Designing a minibinder against an actinomycete glutaredoxin family protein

A loop tryptophan, flanked by a tyrosine and a histidine, was the landmark of this site on a glutaredoxin family protein from Actinomycetes. The starting design, a 79-residue minibinder, approached it mainly through its third and fourth helices.

Target sequence: MPAALPRIVLVGKPGCHLCEAARATVARVAADTGEEWVEHSILDDQQLHERYWERIPVLLVDGVQVDYWHVDEQRMRAALARGRRL

Starting binder: PLRRLIKKVLKLIEKGLLSAKEIKKYAREIADELEKEGYLEMAEKMRQFVELIKDVDDEKELAEYMYRQLKFMMKKYFQ

Co-folded model of the target and the binder:
């Protein structure tokens, strides 16, 4: 049975200093909030490359672009909190 | 002058004429011009970028970042 998809997606690539900074923030906030996350590389997916190559690293929460180039911790936390309300 | 500044910096990047210090200088100038012309969210993004690259010295890497960012701005604002 498929597991629920992680709410947090980071789109980047290897060897990117901006991506490394974003990854550190994402990992810390995900740990603090108990949320799972995944990272995808634009080098491995043509559609991600076409859509995001100018903006990497890109943070998506629940499929919505929250930040690009720099991940702001407070905006990320706010996006995660919004998804809990229905 | 934002469009002209962006085009100038793109040309210099394409010719390989910018040092790491010069790329950082232009990133700050672009942030200033964005703010002056009222593009406040993008100005904030550029100022955050300047801080992130403060200790990056690889000219090729810096040029790639600026190239992507300036191409994105040209598409977003001047298409």
């Amino acid at each position: 049975m498929p597991a629920a998809l992680p709410r947090i997606v980071l789109v980047g690539k290897p060897g990117c200093h901006l991506c490394e900074a974003a990854r550190a923030t994402v990992a810390r906030v995900a740990a603090d909030t108990g949320e799972e996350w995944v990272e995808h590389s634009i080098l491995d997916d043509q559609q991600l490359h076409e859509r995001y190559w100018e903006r990497i690293p890109v943070l998506l929460v629940d499929g919505v672009q929250v930040d690009y180039w720099h991940v702001d911790e407070q905006r990320m936390r706010a996006a995660l909190a919004r998804g809990r309300r229905l | 002058p934002l469009r002209r500044l962006i085009k100038k910096v793109l040309k210099l990047i394409e010719k390989g004429l910018l040092s790491a210090k010069e790329i950082k200088k232009y990133a700050r100038e672009i942030a200033d011009e964005l703010e002056k012309e009222g593009y406040l969210e993008m100005a904030e993004k550029m100022r955050q970028f300047v801080e992130l690259i403060k200790d990056v010295d690889d000219e090729k890497e810096l040029a790639e970042y600026m190239y992507r960012q300036l191409k994105f701005m040209m598409k977003k604002y001047f298409q």

All structures and binding effects here came from computation rather than measurement. Each variant was built on the current lead, the best design up to that point, and compared with it. Substitutions always refer to the binder.

1. When Glu61 was changed to Tyr, predicted binding weakened sharply. The glutamate, on helix 4, had lain against target His17 and hydrogen-bonded to it, backbone included. The variant found no reliable placement, perhaps because a bulky ring did not fit this polar spot.

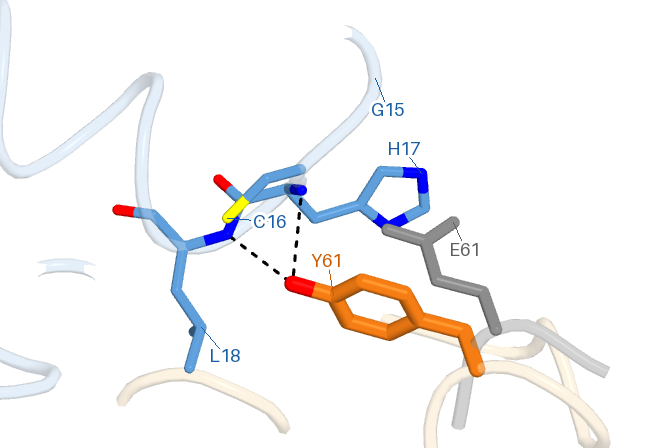
Glu61 to Tyr near target Cys16, His17 and Leu18, with the old side chain gray, the new one orange and target residues blue. Only one of the repeated predictions is pictured each time, with dashes for its possible hydrogen bonds; the description keeps to bonds found in a majority of the models.

2. Computed affinity following Gln69 to Met came out higher. Both side chains reached from helix 4 to target Trp69, but methionine probably made a better nonpolar partner for the indole. Binder Glu64 also gained a salt bridge to target Lys13. This variant became the current lead.

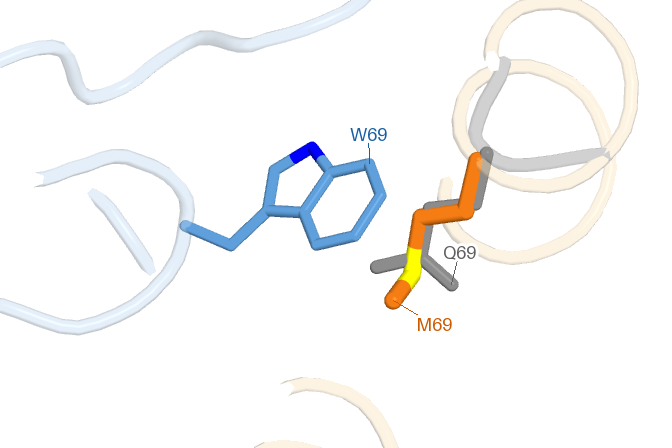
Gln69 to Met beside target Trp69.

3. For Lys45 to Met, modelled binding deteriorated badly. From helix 3, the lysine had formed a salt bridge with target Asp67 and a hydrogen bond to the backbone of target Tyr68. Methionine kept the packing against target Tyr68 and Trp69 but neither polar link, suggesting that the amino group mattered.

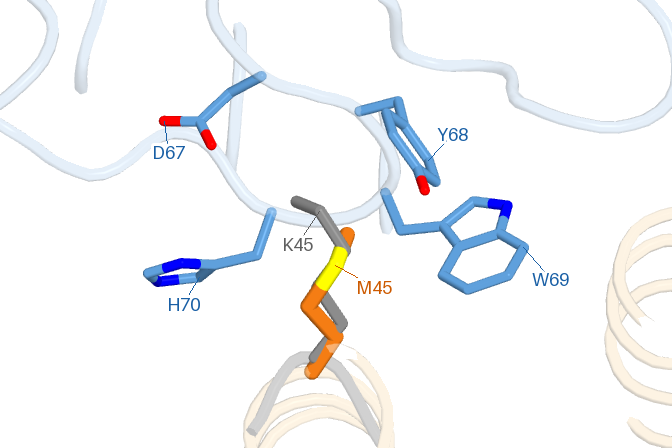
Lys45 to Met with target Asp67, Tyr68, Trp69 and His70.

4. With Phe72 replaced by Met, the design was predicted to be a far poorer binder. This helix 4 position still touched target Glu54, Arg55, Tyr68 and Trp69, so the contacts alone did not explain the loss. A flat ring may have filled that space better than a flexible chain.

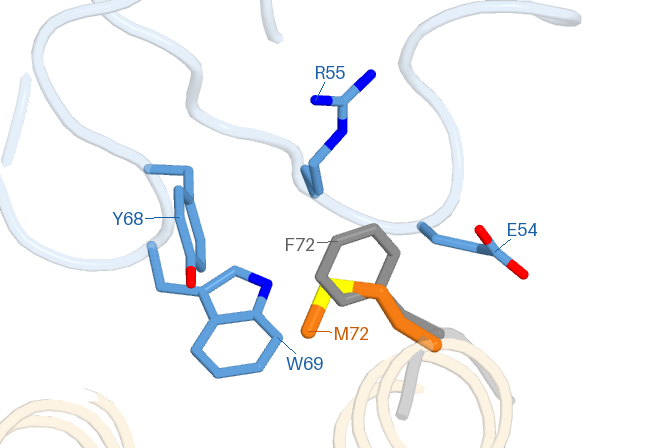
Phe72 to Met among target Glu54, Arg55, Tyr68 and Trp69.

5. With Lys45 to Val and Met69 to Phe, the binder was expected to bind much less avidly. Both original residues had touched target Trp69, and no dependable complex emerged without them. Valine lacked lysine's reach and charge, while phenylalanine added bulk, but the pair could not separate these effects.

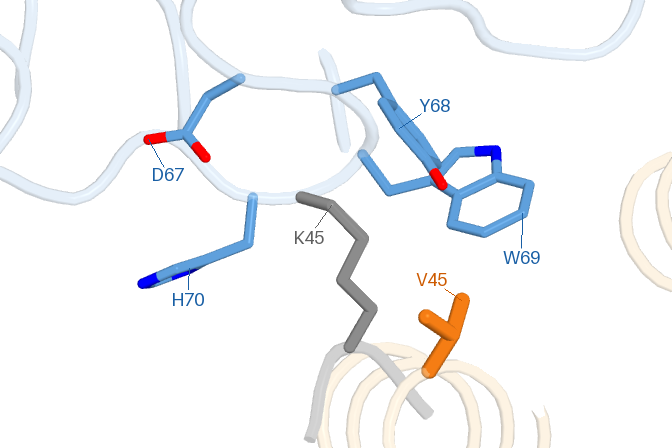
Lys45 to Val with target Asp67, Tyr68, Trp69 and His70.

6. The variant combining Val56 to Phe and Phe72 to Arg had a far looser predicted grip. Val56, in a loop, had rested against target His17, and the new arginine replaced a ring that had sat beside target Arg55. The model could not settle on a binding mode; crowding or charge repulsion could have been responsible.

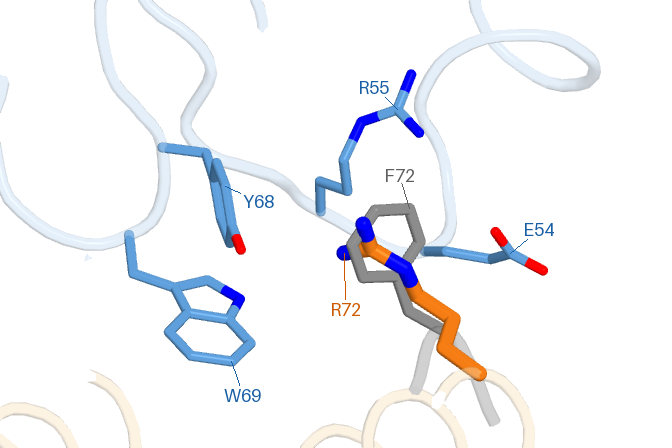
Phe72 to Arg among target Glu54, Arg55, Tyr68 and Trp69.

7. When Leu52 and Met69 both became Trp, computed binding weakened greatly. Leu52, on helix 3, had met target Leu18 and His70, and Met69 the target tryptophan. The variant could not be positioned with confidence, possibly because one or both indoles were too large.

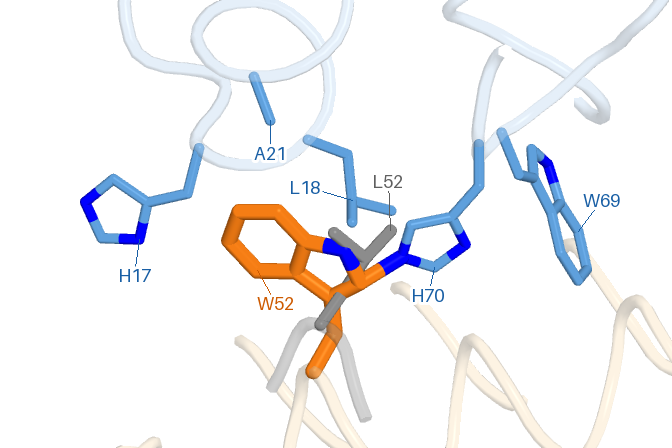
Leu52 to Trp near target His17, Leu18, Ala21, Trp69 and His70.

8. Predicted affinity after Tyr67 to Met and Met69 to Phe was much lower. Helix 4's Tyr67 had leaned on target Trp53, whereas methionine found no lasting partner. Phe69 touched target Leu18 as well as Trp69, but binder Glu64 lost its salt bridge to target Lys13. Either substitution could have done the damage.

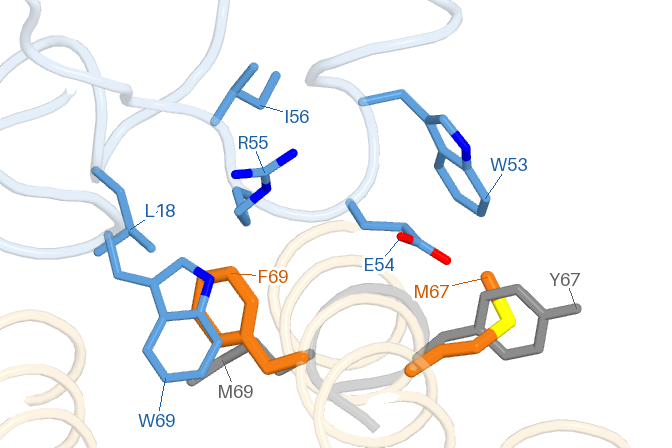
Tyr67 to Met and Met69 to Phe near target Leu18, Trp53 and Trp69.

9. For Ile53 to Asp, modelled binding fell steeply. This helix 3 isoleucine had only grazed target Leu18, and aspartate made no stable contact. Binder Phe49 also lost touch with that leucine, suggesting that the charge disturbed the hydrophobic packing that supported the interface.

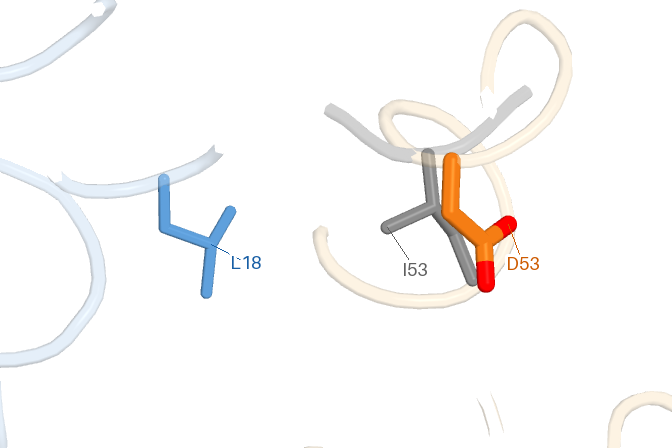
Ile53 to Asp near target Leu18.

10. With Met69 to Phe alone, the design was predicted to be a much inferior binder. The contact with target Trp69 gave way to an uncertain complex, so this substitution could have sufficed to spoil variants 5 and 8. The position apparently preferred a pliable side chain to a rigid ring.

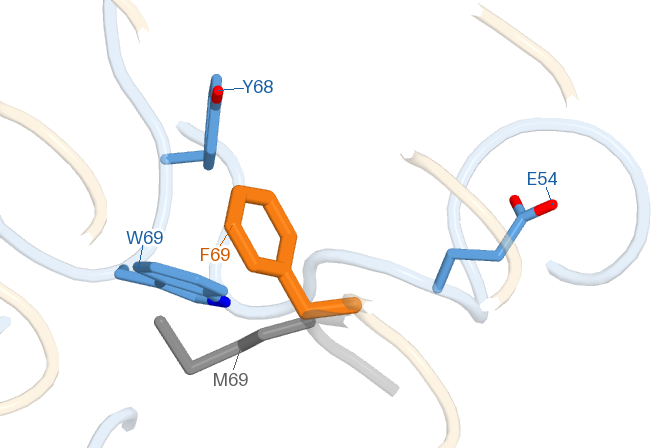
Met69 to Phe near target Glu54, Tyr68 and Trp69.

11. With Lys45 to Glu, the binder was expected to bind far less avidly. No credible docking remained. Glutamate could not replace lysine as a hydrogen-bond donor to the backbone of target Tyr68, and would probably have been repelled by target Asp67.

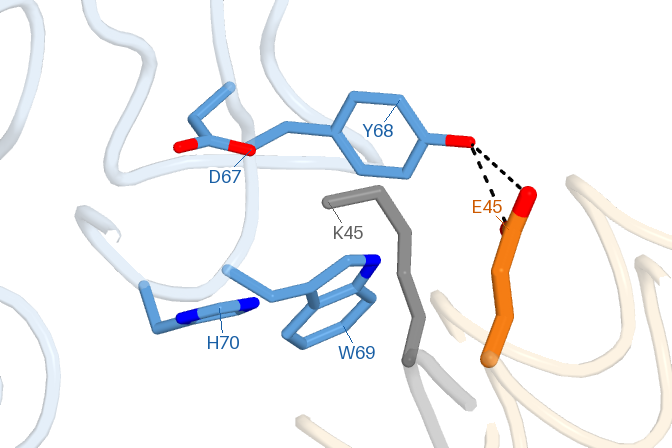
Lys45 to Glu with target Asp67, Tyr68, Trp69 and His70.

12. The Arg68 to Trp variant's computed grip was much looser. In the current lead, this helix 4 arginine had hydrogen-bonded to the backbone of target Trp53 and Ile56. Tryptophan still touched those residues and Glu54, and reached target Lys13, but the added packing apparently could not make up for the lost bonds.

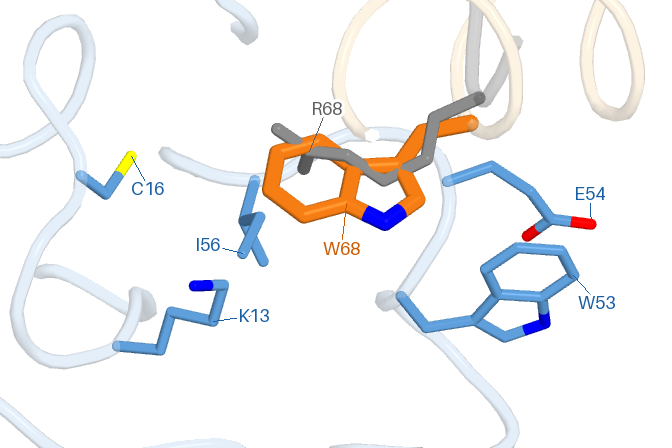
Arg68 to Trp among target Lys13, Cys16, Trp53, Glu54 and Ile56.

13. When Met73 was changed to Arg, predicted binding weakened severely. The methionine had been another helix 4 partner for target Trp69, and the variant had no well-defined bound position. Arginine can stack on an indole, but its charge was probably ill suited to this nonpolar contact.

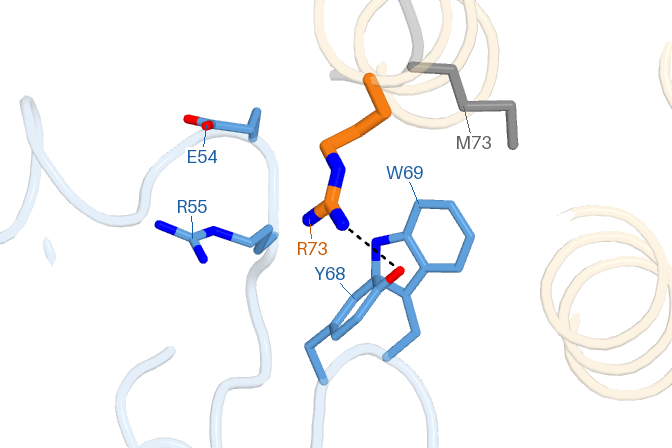
Met73 to Arg near target Glu54, Arg55, Tyr68 and Trp69.

14. Computed affinity following Glu61 to Asn and Phe72 to Tyr was higher. Asn61 stayed against target His17, and Tyr72 preserved the ring and its contacts with target Glu54, Arg55, Tyr68 and Trp69. Binder Leu52 traded target His70 for His17, to which binder Tyr65 gained a hydrogen bond. Neither substitution could be credited alone, and both passed into the current lead.

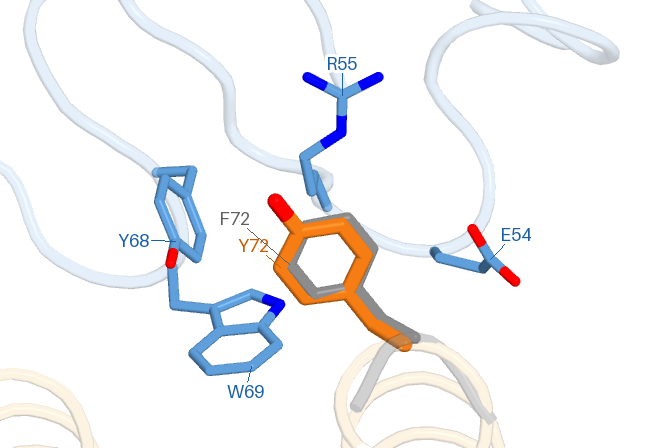
Phe72 to Tyr among target Glu54, Arg55, Tyr68 and Trp69.

15. For Tyr67 to Phe, modelled binding was essentially unchanged. Either ring lay against target Trp53, so the hydroxyl seemed to contribute little. The current lead kept its tyrosine.

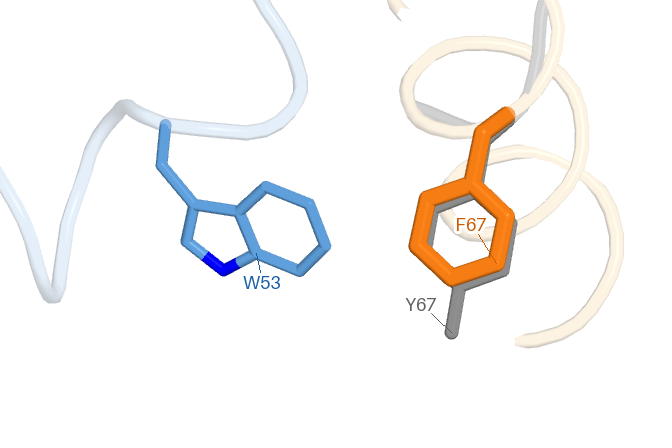
Tyr67 to Phe beside target Trp53.

16. With Asp58 replaced by Glu, the design was predicted to be a far weaker binder. Both loop residues merely brushed target His17. However, binder Leu52 swung back from that histidine to target His70, and binder Tyr65 lost its recently gained hydrogen bond. The extra methylene may have unsettled the loop and its neighbors.

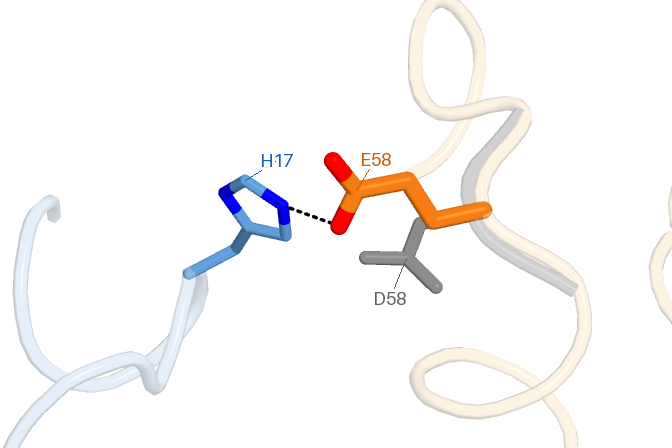
Asp58 to Glu near target His17.

17. With Lys45 to Met, now on the newer lead, the binder was expected to bind much less avidly. Packing against target Tyr68 and Trp69 again survived, while the salt bridge and backbone hydrogen bond disappeared. Binder Leu52 also left target His17. As before, a hydrocarbon-rich chain seemed insufficient without the amino group.

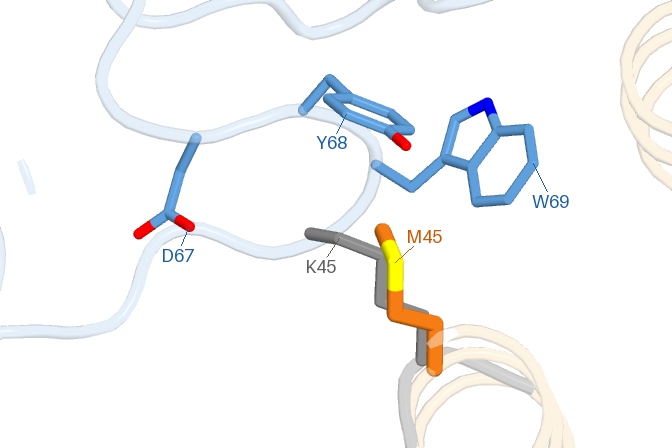
Lys45 to Met with target Asp67, Tyr68 and Trp69.

18. The Tyr65 to Glu variant's predicted grip was tighter. The helix 4 tyrosine had covered target Cys16, His17 and Leu18 and hydrogen-bonded to His17. Glutamate bonded to the backbone of both His17 and Leu18, at the start of a target helix, where free amide groups often welcome a carboxylate. Binder Asn61 left target His17 for a backbone bond to Gly15. Binder Lys45 gained contacts with target His70 and lost its Asp67 salt bridge, which therefore seemed dispensable. The substitution was kept.

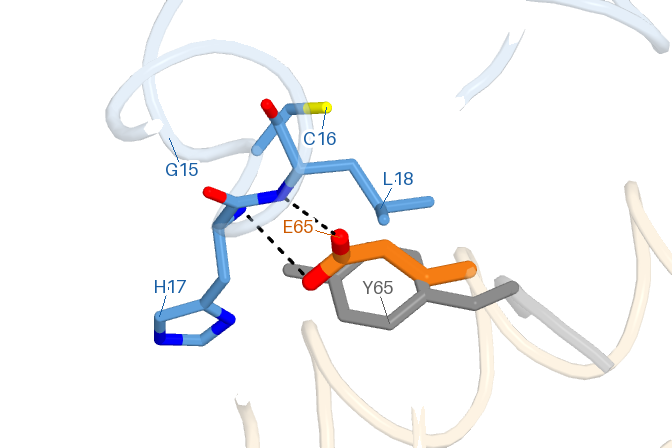
Tyr65 to Glu beside target Gly15, Cys16, His17 and Leu18.

Variant 18 was the best design overall, carrying Glu61 to Asn, Tyr65 to Glu, Gln69 to Met and Phe72 to Tyr. Its interface was modelled with confidence, and its predicted binding far exceeded that of the start.

Final binder: PLRRLIKKVLKLIEKGLLSAKEIKKYAREIADELEKEGYLEMAEKMRQFVELIKDVDDEKNLAEEMYRMLKYMMKKYFQ

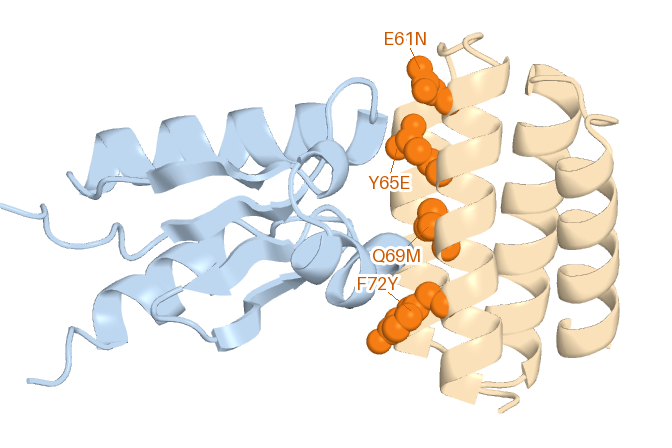
The final complex, with the target pale blue, the binder pale orange and side chains that differ from the start as orange spheres.

Around target Trp69, the predictions favored flexible methionines at binder positions 69 and 73, an aromatic ring at 72, and lysine at 45 to reach the backbone of target Tyr68. Beside target Trp53, they favored arginine at binder position 68 and accepted either tyrosine or phenylalanine at 67. Along target Gly15 to Leu18, they favored backbone hydrogen bonds from binder Glu65 and Asn61, the latter tested only alongside Tyr72. Binder Phe49 and Leu52 supplied hydrophobic cover for target Leu18, while binder Glu64 and Lys75 paired with target Lys13 and Glu54. The changes to avoid, by these predictions, were bulky rings at binder positions 61, 68 and 69, aspartate at 53, arginine at 73, a longer side chain at 58, and loss of the lysine at 45 or the ring at 72.